Substitutions in a nanobody designed against Cmr5

The starting design is a 112-residue nanobody (VHH) modelled against the type III-B CRISPR module-associated protein Cmr5 from Bacteroidaceae. All structures and effects described here are computed, coming from comparisons of predicted interfaces rather than from measurements.

Target sequence: MKIKNEYIQKAVEALTQSAIVVNEGYNSVFKGYISGLGASIIQAGLLPSVILYENSPSSRDDKGKVIDAIVYMLVHQFQYTGLKDTSLSNYIISEHLNGNEYKLLLDINEALVAIKLALRMFNSQED

Starting design: EVQLVESGGGLVQAGGSLRLSCVASGITLKSKIMAWYRQPPGNERDWVATIAKEETLYADSVKGRFTVSRDNAKNTLYLQMNSLEPEDTATYYCWDAYYNIWGQGTLVTVSS

Predicted starting complex, target first:
Amino acid sequence: MKIKNEYIQKAVEALTQSAIVVNEGYNSVFKGYISGLGASIIQAGLLPSVILYENSPSSRDDKGKVIDAIVYMLVHQFQYTGLKDTSLSNYIISEHLNGNEYKLLLDINEALVAIKLALRMFNSQED
Amino acid sequence: EVQLVESGGGLVQAGGSLRLSCVASGITLKSKIMAWYRQPPGNERDWVATIAKEETLYADSVKGRFTVSRDNAKNTLYLQMNSLEPEDTATYYCWDAYYNIWGQGTLVTVSS
């Protein structure tokens, strides 16, 4: 899959807006969280995986920030403007009922690839 | 206080060239991720180019015509714009990833 430079730059924006990246740095656990979401989508499906990440228990809920970065990409790169006022899980349910879930899945996977590539531009830090 | 100040905009004929500058204060630009964006009249802000420690990225619409660079001694980011087209008319902004801040912009108008 060939990723456009525009997607990589939009992912740079998403990482900074979601506070995954602060001062050009990120906690190294985010590499695992991003890869783990991709693997979970393949193994368990889109909706269960998003629900799990959205509802992660923690005062430092970093898995939720991964969802925030994906939502930024979907709204600002892929033009899912209806997503601004609802959760990603609710939006997935709506798209499934309207027969559009497969395209959303492909766009989420492209967003994850772009986010993984953009993260390489920043500094990994141990917690 | 951290500030980014763009300059170098103006009116230019199609086919012409301009160089934009973004002078930074309160932050050292060396090795920082910096970018240029532009906002055409009545439209959303579009990404133009990014410079990082070891790479540069360009939007497809400007590739081969625009060059992003920096001068660490002057703490200044540049955008060299060649072969300008009327579609390049926009307010150009520089952006810094470290503090996630923007300049105030400089207007470029390309007449046909």
């Amino acid at each position: 899959m060939k990723i456009k430079n525009e997607y990589i730059q939009k992912a740079v924006e998403a990482l900074t807006q979601s506070a995954i990246v602060v001062n050009e740095g990120y906690n190294s656990v985010f590499k695992g969280y991003i890869s783990g979401l991709g693997a979970s989508i393949i193994q368990a499906g889109l909706l269960p995986s998003v629900i799990l990440y959205e509802n992660s228990p923690s005062s430092r809920d970093d898995k939720g920030k991964v969802i925030d970065a994906i939502v930024y990409m979907l709204v600002h790169q892929f033009q899912y403007t209806g997503l601004k006022d609802t959760s990603l899980s609710n939006y997935i349910i709506s798209e499934h009922l309207n027969g559009n879930e497969y395209k959303l899945l492909l766009d989420i996977n492209e967003a994850l690839v772009a986010i993984k590539l953009a993260l390489r531009m920043f500094n990994s830090q141990e917690d | 206080e951290v500030q980014l100040v763009e300059s170098g905009g103006g009116l230019v004929q199609a086919g012409g060239s301009l160089r934009l500058s973004c002078v930074a204060s309160g932050i050292t630009l060396k090795s920082k991720i910096m970018a240029w964006y532009r906002q055409p009249p009545g439209n959303e802000r579009d990404w133009v180019a990014t410079i990082a420690k070891e790479e540069t990225l360009y939007a497809d619409s400007v590739k081969g015509r625009f060059t992003v660079s920096r001068d660490n001694a002057k703490n200044t980011l540049y955008l060299q714009m060649n072969s300008l087209e009327p579609e390049d008319t926009a307010t150009y902004y520089c952006w810094d990833a470290y503090y996630n801040i923007w300049g105030q912009g400089t207007l470029v108008t390309v007449s046909s």

Residues are numbered sequentially along each chain, not by an antibody scheme. The nanobody lies against a helix near the target's N-terminus. Its framework residue W47 rests on target N5, E6 and Q9, while Y37 hydrogen-bonds to Q9 and E13. In CDR2, T50 hydrogen-bonds to Q9, and L57 and the Y58 backbone meet N5. In CDR3, W95 covers target V12, and Y98 reaches the loop residues N23 and E24. I33 in CDR1 lies against target E24, M121 and F122. Binder D60 and D96 sit near like charges, target E6 and E24 respectively.

Mutant 1. K32H, in CDR1, is expected to reduce affinity relative to the starting design. Both lysine and histidine only graze target E24, and binder D96 is no longer close to that like charge. These contacts do not explain the decline, and the starting design remains the running best.

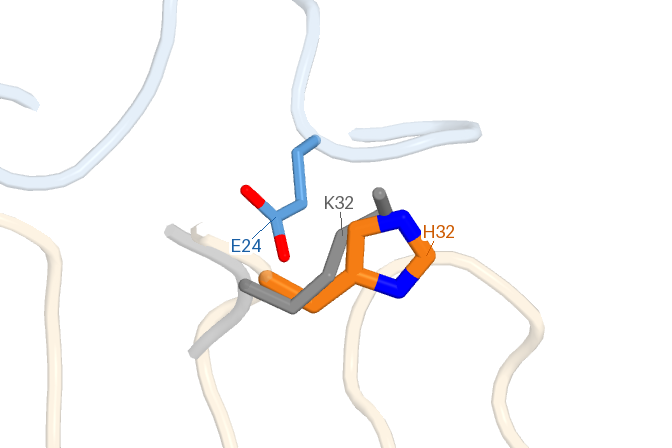
K32H beside target E24, with the old side chain in gray, the new one in orange and target residues in blue. Dashes in these pictures mark polar contacts in a single prediction; the text counts only contacts that most of the models share.

Mutant 2. I33V, in CDR1, is expected to enhance affinity. Valine, shorter by a methyl group, keeps the hydrophobic contact with target M121 and F122 but gives up the packing and backbone hydrogen bond with E24. Binder K32 now forms a salt bridge with E24, and D96 is no longer near it. Binder A52 also gains contact with target M121, and L57 with I8. The smaller side chain may let its neighbours settle into a better fit. I33V becomes the running best.

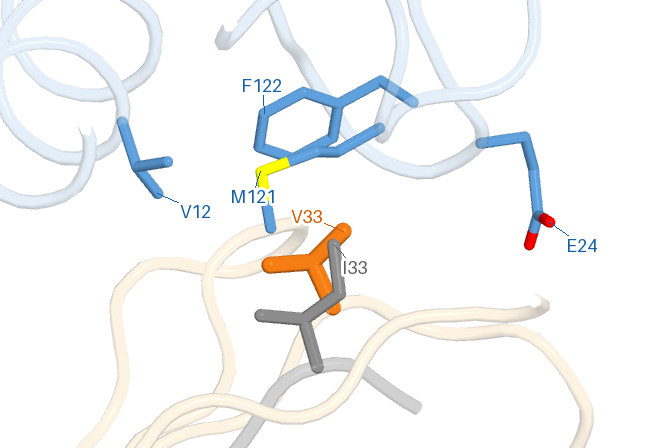
I33V with target V12, E24, M121 and F122.

Mutant 3. T50L, in CDR2, is expected to reduce affinity sharply. The threonine hydrogen bond to target Q9 gives way to leucine packing against V12 and M121. Binder W47 picks up a hydrogen bond to Q9, but N100 loses its contact with target T16 in the running best. The position appears to suit a small polar group better than added hydrophobic bulk.

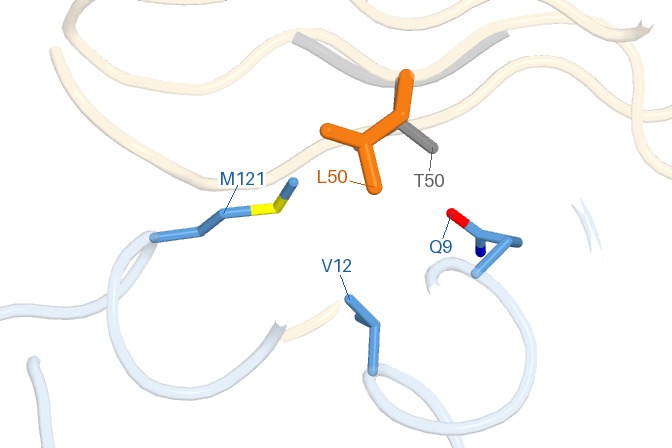
T50L with target Q9, V12 and M121.

Mutant 4. For Y98W, in CDR3, a large reduction in affinity is expected. In the running best, Y98 lies along target N23, E24, G25 and F122, pairs backbone to backbone with N23, and hydrogen-bonds to the backbone of N123. Tryptophan retains only the packing on N23 and E24, and binder N100 leaves target T16. The larger ring probably prevents CDR3 from lying closely along the target loop.

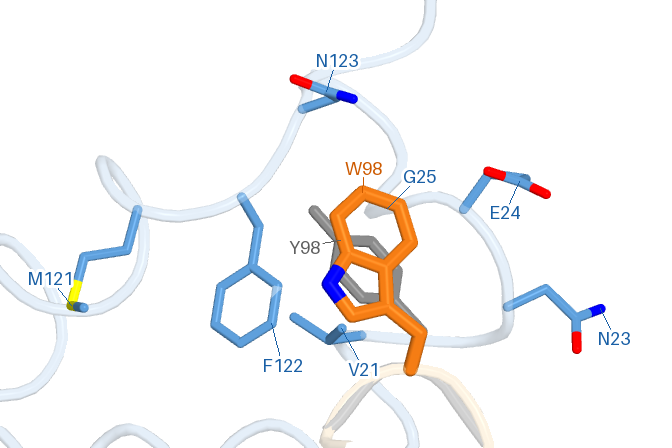
Y98W with target V21, N23, E24, G25, M121, F122 and N123.

Mutant 5. W95H, in CDR3, is expected to reduce affinity greatly. Tryptophan covers target V12 and T16, whereas the smaller, more polar histidine finds no stable contact. The K32 salt bridge to target E24 disappears, as does packing of binder L57 on M121 and A97 on F122. New contacts from binder V33, T50 and E55 do not compensate, suggesting that the broad indole anchors the nanobody on the helix.

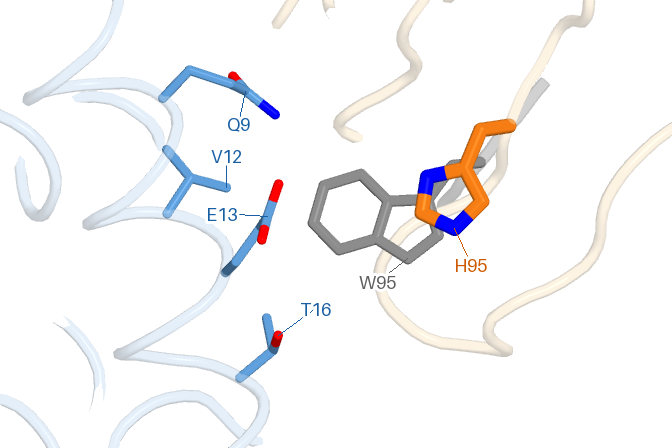
W95H with target Q9, V12, E13 and T16.

Mutant 6. With L57W, in CDR2, affinity is expected to fall steeply. Leucine fits against target N5, I8 and M121, and tryptophan loses I8. Binder V33 trades target M121 for E24, while the K32 salt bridge and the N100 contact with T16 are lost. The large ring seems to fit this site poorly and to disturb the wider interface.

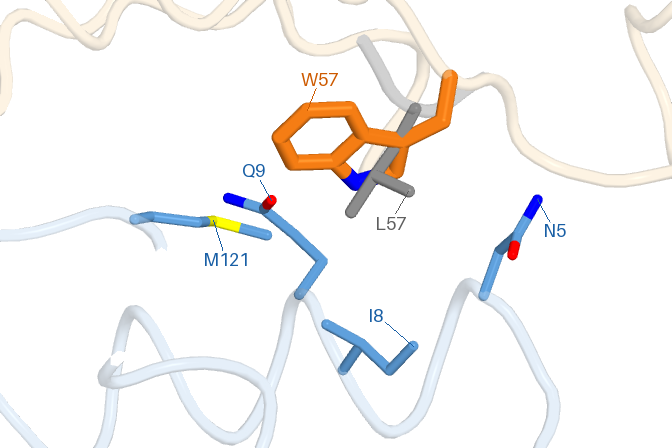
L57W with target N5, I8, Q9 and M121.

Mutant 7. A35I, in CDR1, is also expected to reduce affinity by a wide margin. Alanine scarcely reaches target Q9, while isoleucine presses against it. Binder Y37 loses its hydrogen bond to Q9, W95 comes off V12, and V33 comes off M121. Although binder V33, A97 and Y98 find new contacts, the added volume apparently displaces more useful ones.

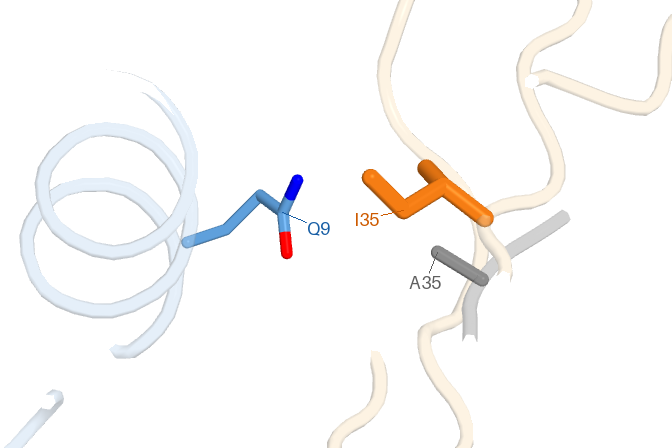
A35I with target Q9.

Mutant 8. Y98F is expected to reduce affinity. Phenylalanine lacks only the tyrosine hydroxyl and rests on target V21, E24 and F122. However, both the hydrogen bond to the N123 backbone and the backbone pairing with N23 are gone, and binder N100 leaves T16. Aromatic packing alone seems insufficient to hold CDR3 in place.

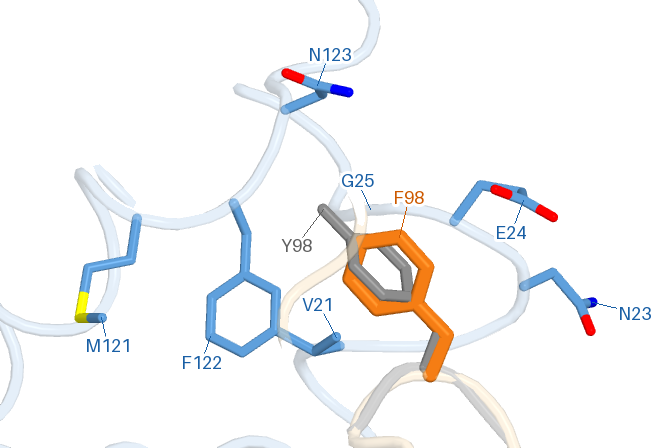
Y98F with target V21, N23, E24, G25, M121, F122 and N123.

Mutant 9. A reduction in affinity is likewise expected for Y98L. Leucine touches target N23, E24 and F122 but makes none of the tyrosine's hydrogen bonds, and binder N100 again loses T16. As with tryptophan and phenylalanine, the decline accompanies loss of the backbone pairing with N23.

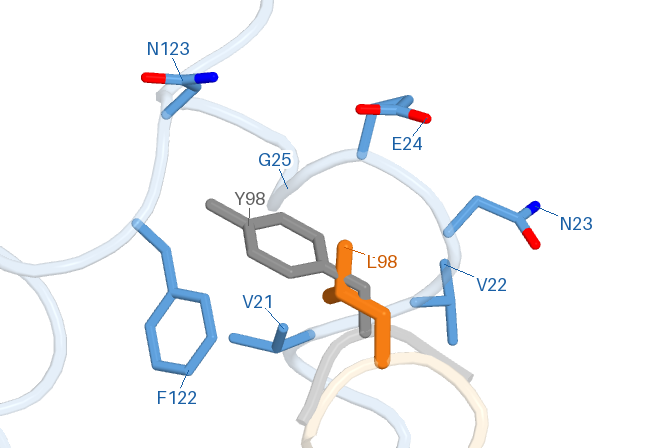
Y98L with target V21, V22, N23, E24, G25, F122 and N123.

Mutant 10. Y98S is expected to leave affinity essentially unchanged. Serine gives up most of the ring's packing and the bond to target N123, yet preserves the backbone pairing with N23 and adds a side-chain hydrogen bond to that residue's backbone. Polar attachment to N23 appears to offset the lost surface. The running best keeps Y98.

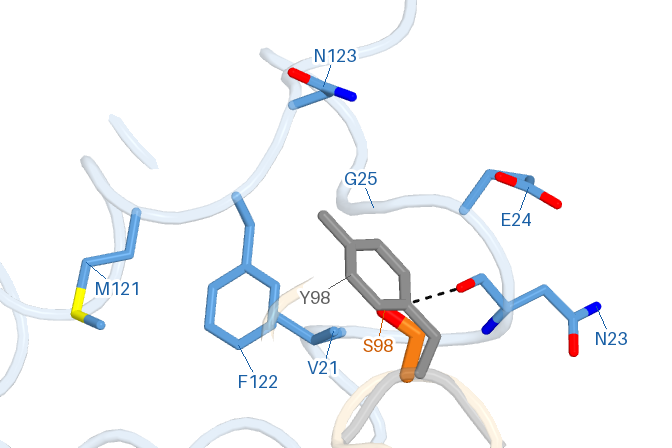
Y98S with target V21, N23, E24, G25, M121, F122 and N123.

Mutant 11. Little change in affinity is expected from Y58S, in CDR2. Both residues hydrogen-bond to target N5 through their own backbone, which plausibly makes the ring dispensable. The substitution is not carried forward.

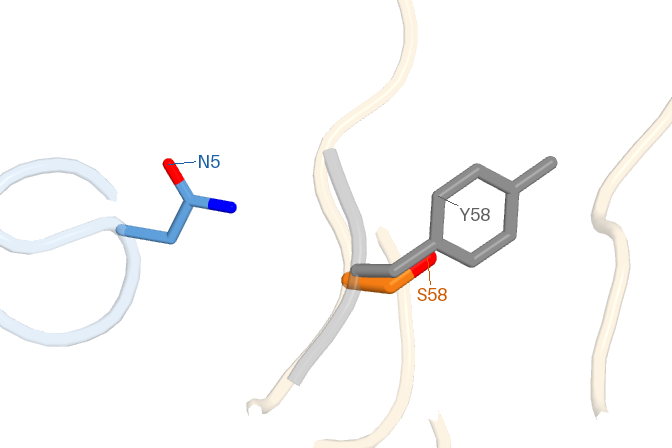
Y58S with target N5.

Mutant 12. L57Q is expected to reduce affinity severely. The prediction gives no reliable placement of the nanobody, so new contacts cannot be described. A polar amide is presumably a poor replacement for leucine against hydrophobic target I8 and M121. Together with L57W, this suggests that both shape and hydrophobicity matter here.

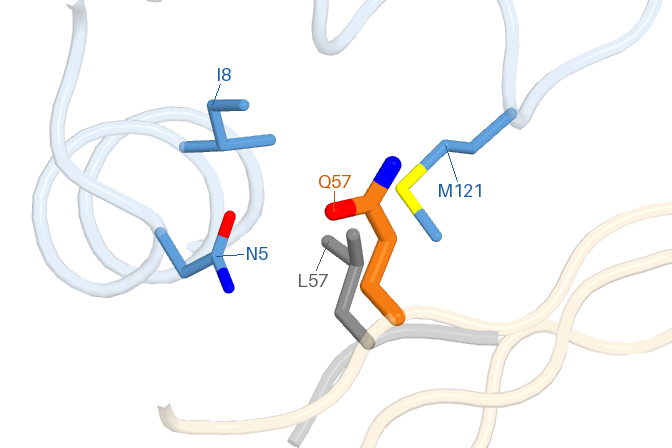
L57Q with target N5, I8 and M121.

Mutant 13. Y98N is expected to enhance affinity. Like serine, asparagine keeps the backbone pairing with target N23 and hydrogen-bonds to that backbone through its side chain. Unlike serine, it also retains contact with F122. This combination may explain why it surpasses tyrosine despite losing the contacts with E24, G25 and N123. Y98N joins I33V in the running best.

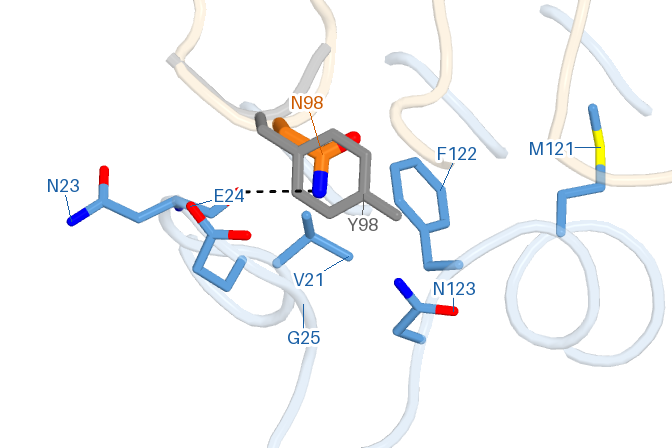
Y98N with target V21, N23, E24, G25, M121, F122 and N123.

Mutant 14. K32H, now made alongside V33 and N98, is expected to have no appreciable effect on affinity. The lysine salt bridge to target E24 is replaced by a histidine hydrogen bond and packing, apparently an even exchange. In mutant 1, histidine hardly reached E24, so the effect seems to depend on the surrounding residues. K32 stays.

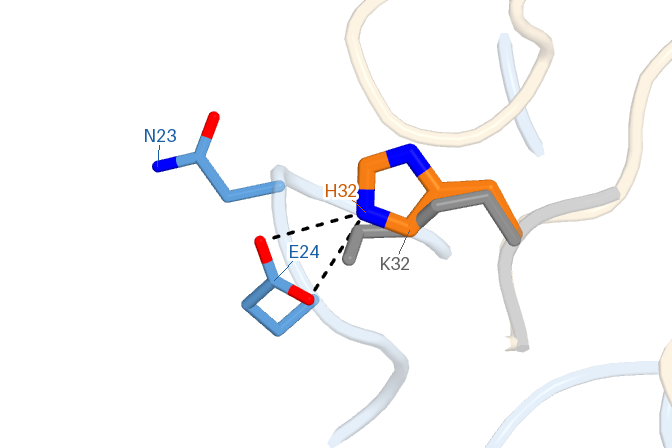
K32H with target N23 and E24.

Mutant 15. With Y99N, in CDR3, affinity is expected to stay about the same. Tyrosine lies against target N23 and hydrogen-bonds to E24, while asparagine merely brushes N23. Those tyrosine contacts seem to contribute little, and the running best is unchanged.

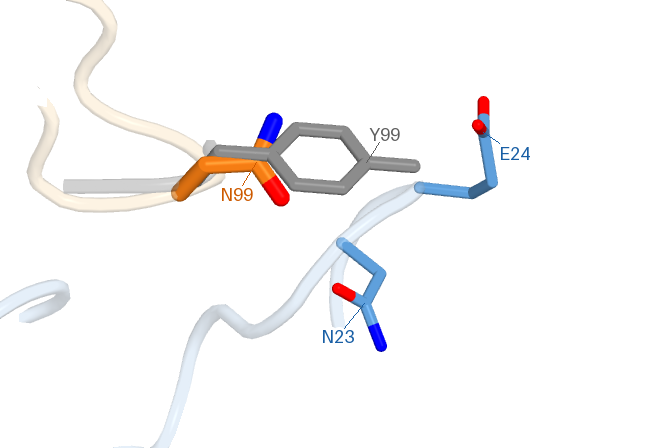
Y99N with target N23 and E24.

Mutant 16. A35K is expected to reduce affinity drastically. Replacing the alanine beside target Q9 with a long, charged side chain leaves the complex without a dependable predicted arrangement. Since isoleucine also fares poorly here, lack of room is a likely shared cause. A35 is retained.

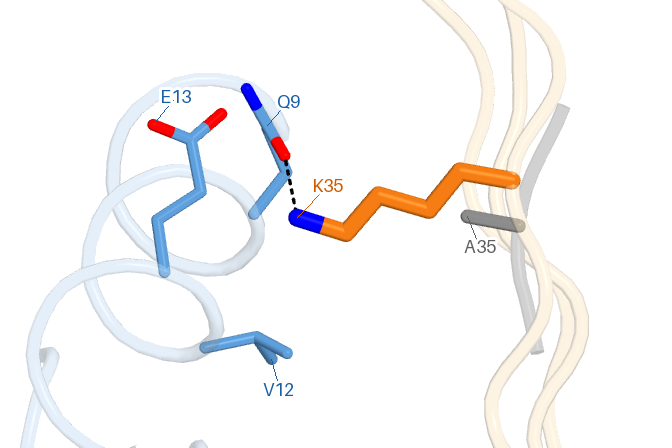
A35K with target Q9, V12 and E13.

The best design overall carries I33V and Y98N. Its interface is predicted with confidence, and it is expected to have much higher affinity than the starting design.

Final design: EVQLVESGGGLVQAGGSLRLSCVASGITLKSKVMAWYRQPPGNERDWVATIAKEETLYADSVKGRFTVSRDNAKNTLYLQMNSLEPEDTATYYCWDANYNIWGQGTLVTVSS

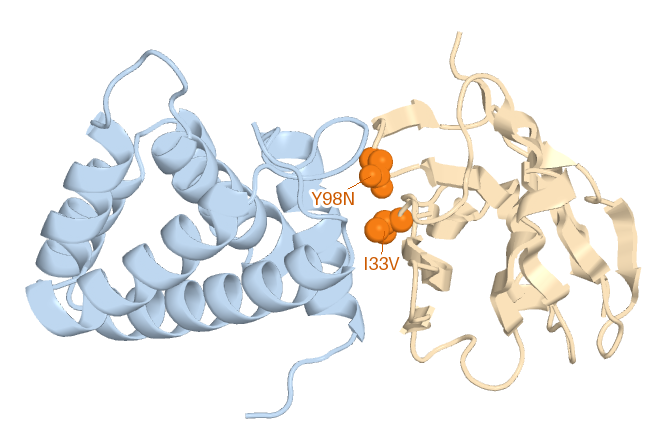
The final complex, with the target in pale blue, the binder in pale orange and the side chains that differ from the start as orange spheres.

Against this target, the predictions favor closely fitted hydrophobic side chains at binder positions 95, 57 and 33: tryptophan over target V12 and T16, leucine against I8 and M121, and valine against M121 and F122. Around target Q9, they favor a small polar threonine at binder position 50 and a compact alanine at 35. Framework Y37 and W47 also contact this helix, although neither was varied.

At the target loop, the predictions favor a residue at binder position 98 that preserves backbone pairing with N23, with asparagine the best of those tried. In the improved design, either lysine or histidine at 32 can engage target E24, and the rings at 58 and 99 each appear optional. The changes to avoid are added bulk at 35, 50 or 57, a polar replacement for L57 or W95, and hydrophobic side chains at 98 that sacrifice the hydrogen bonding to target N23.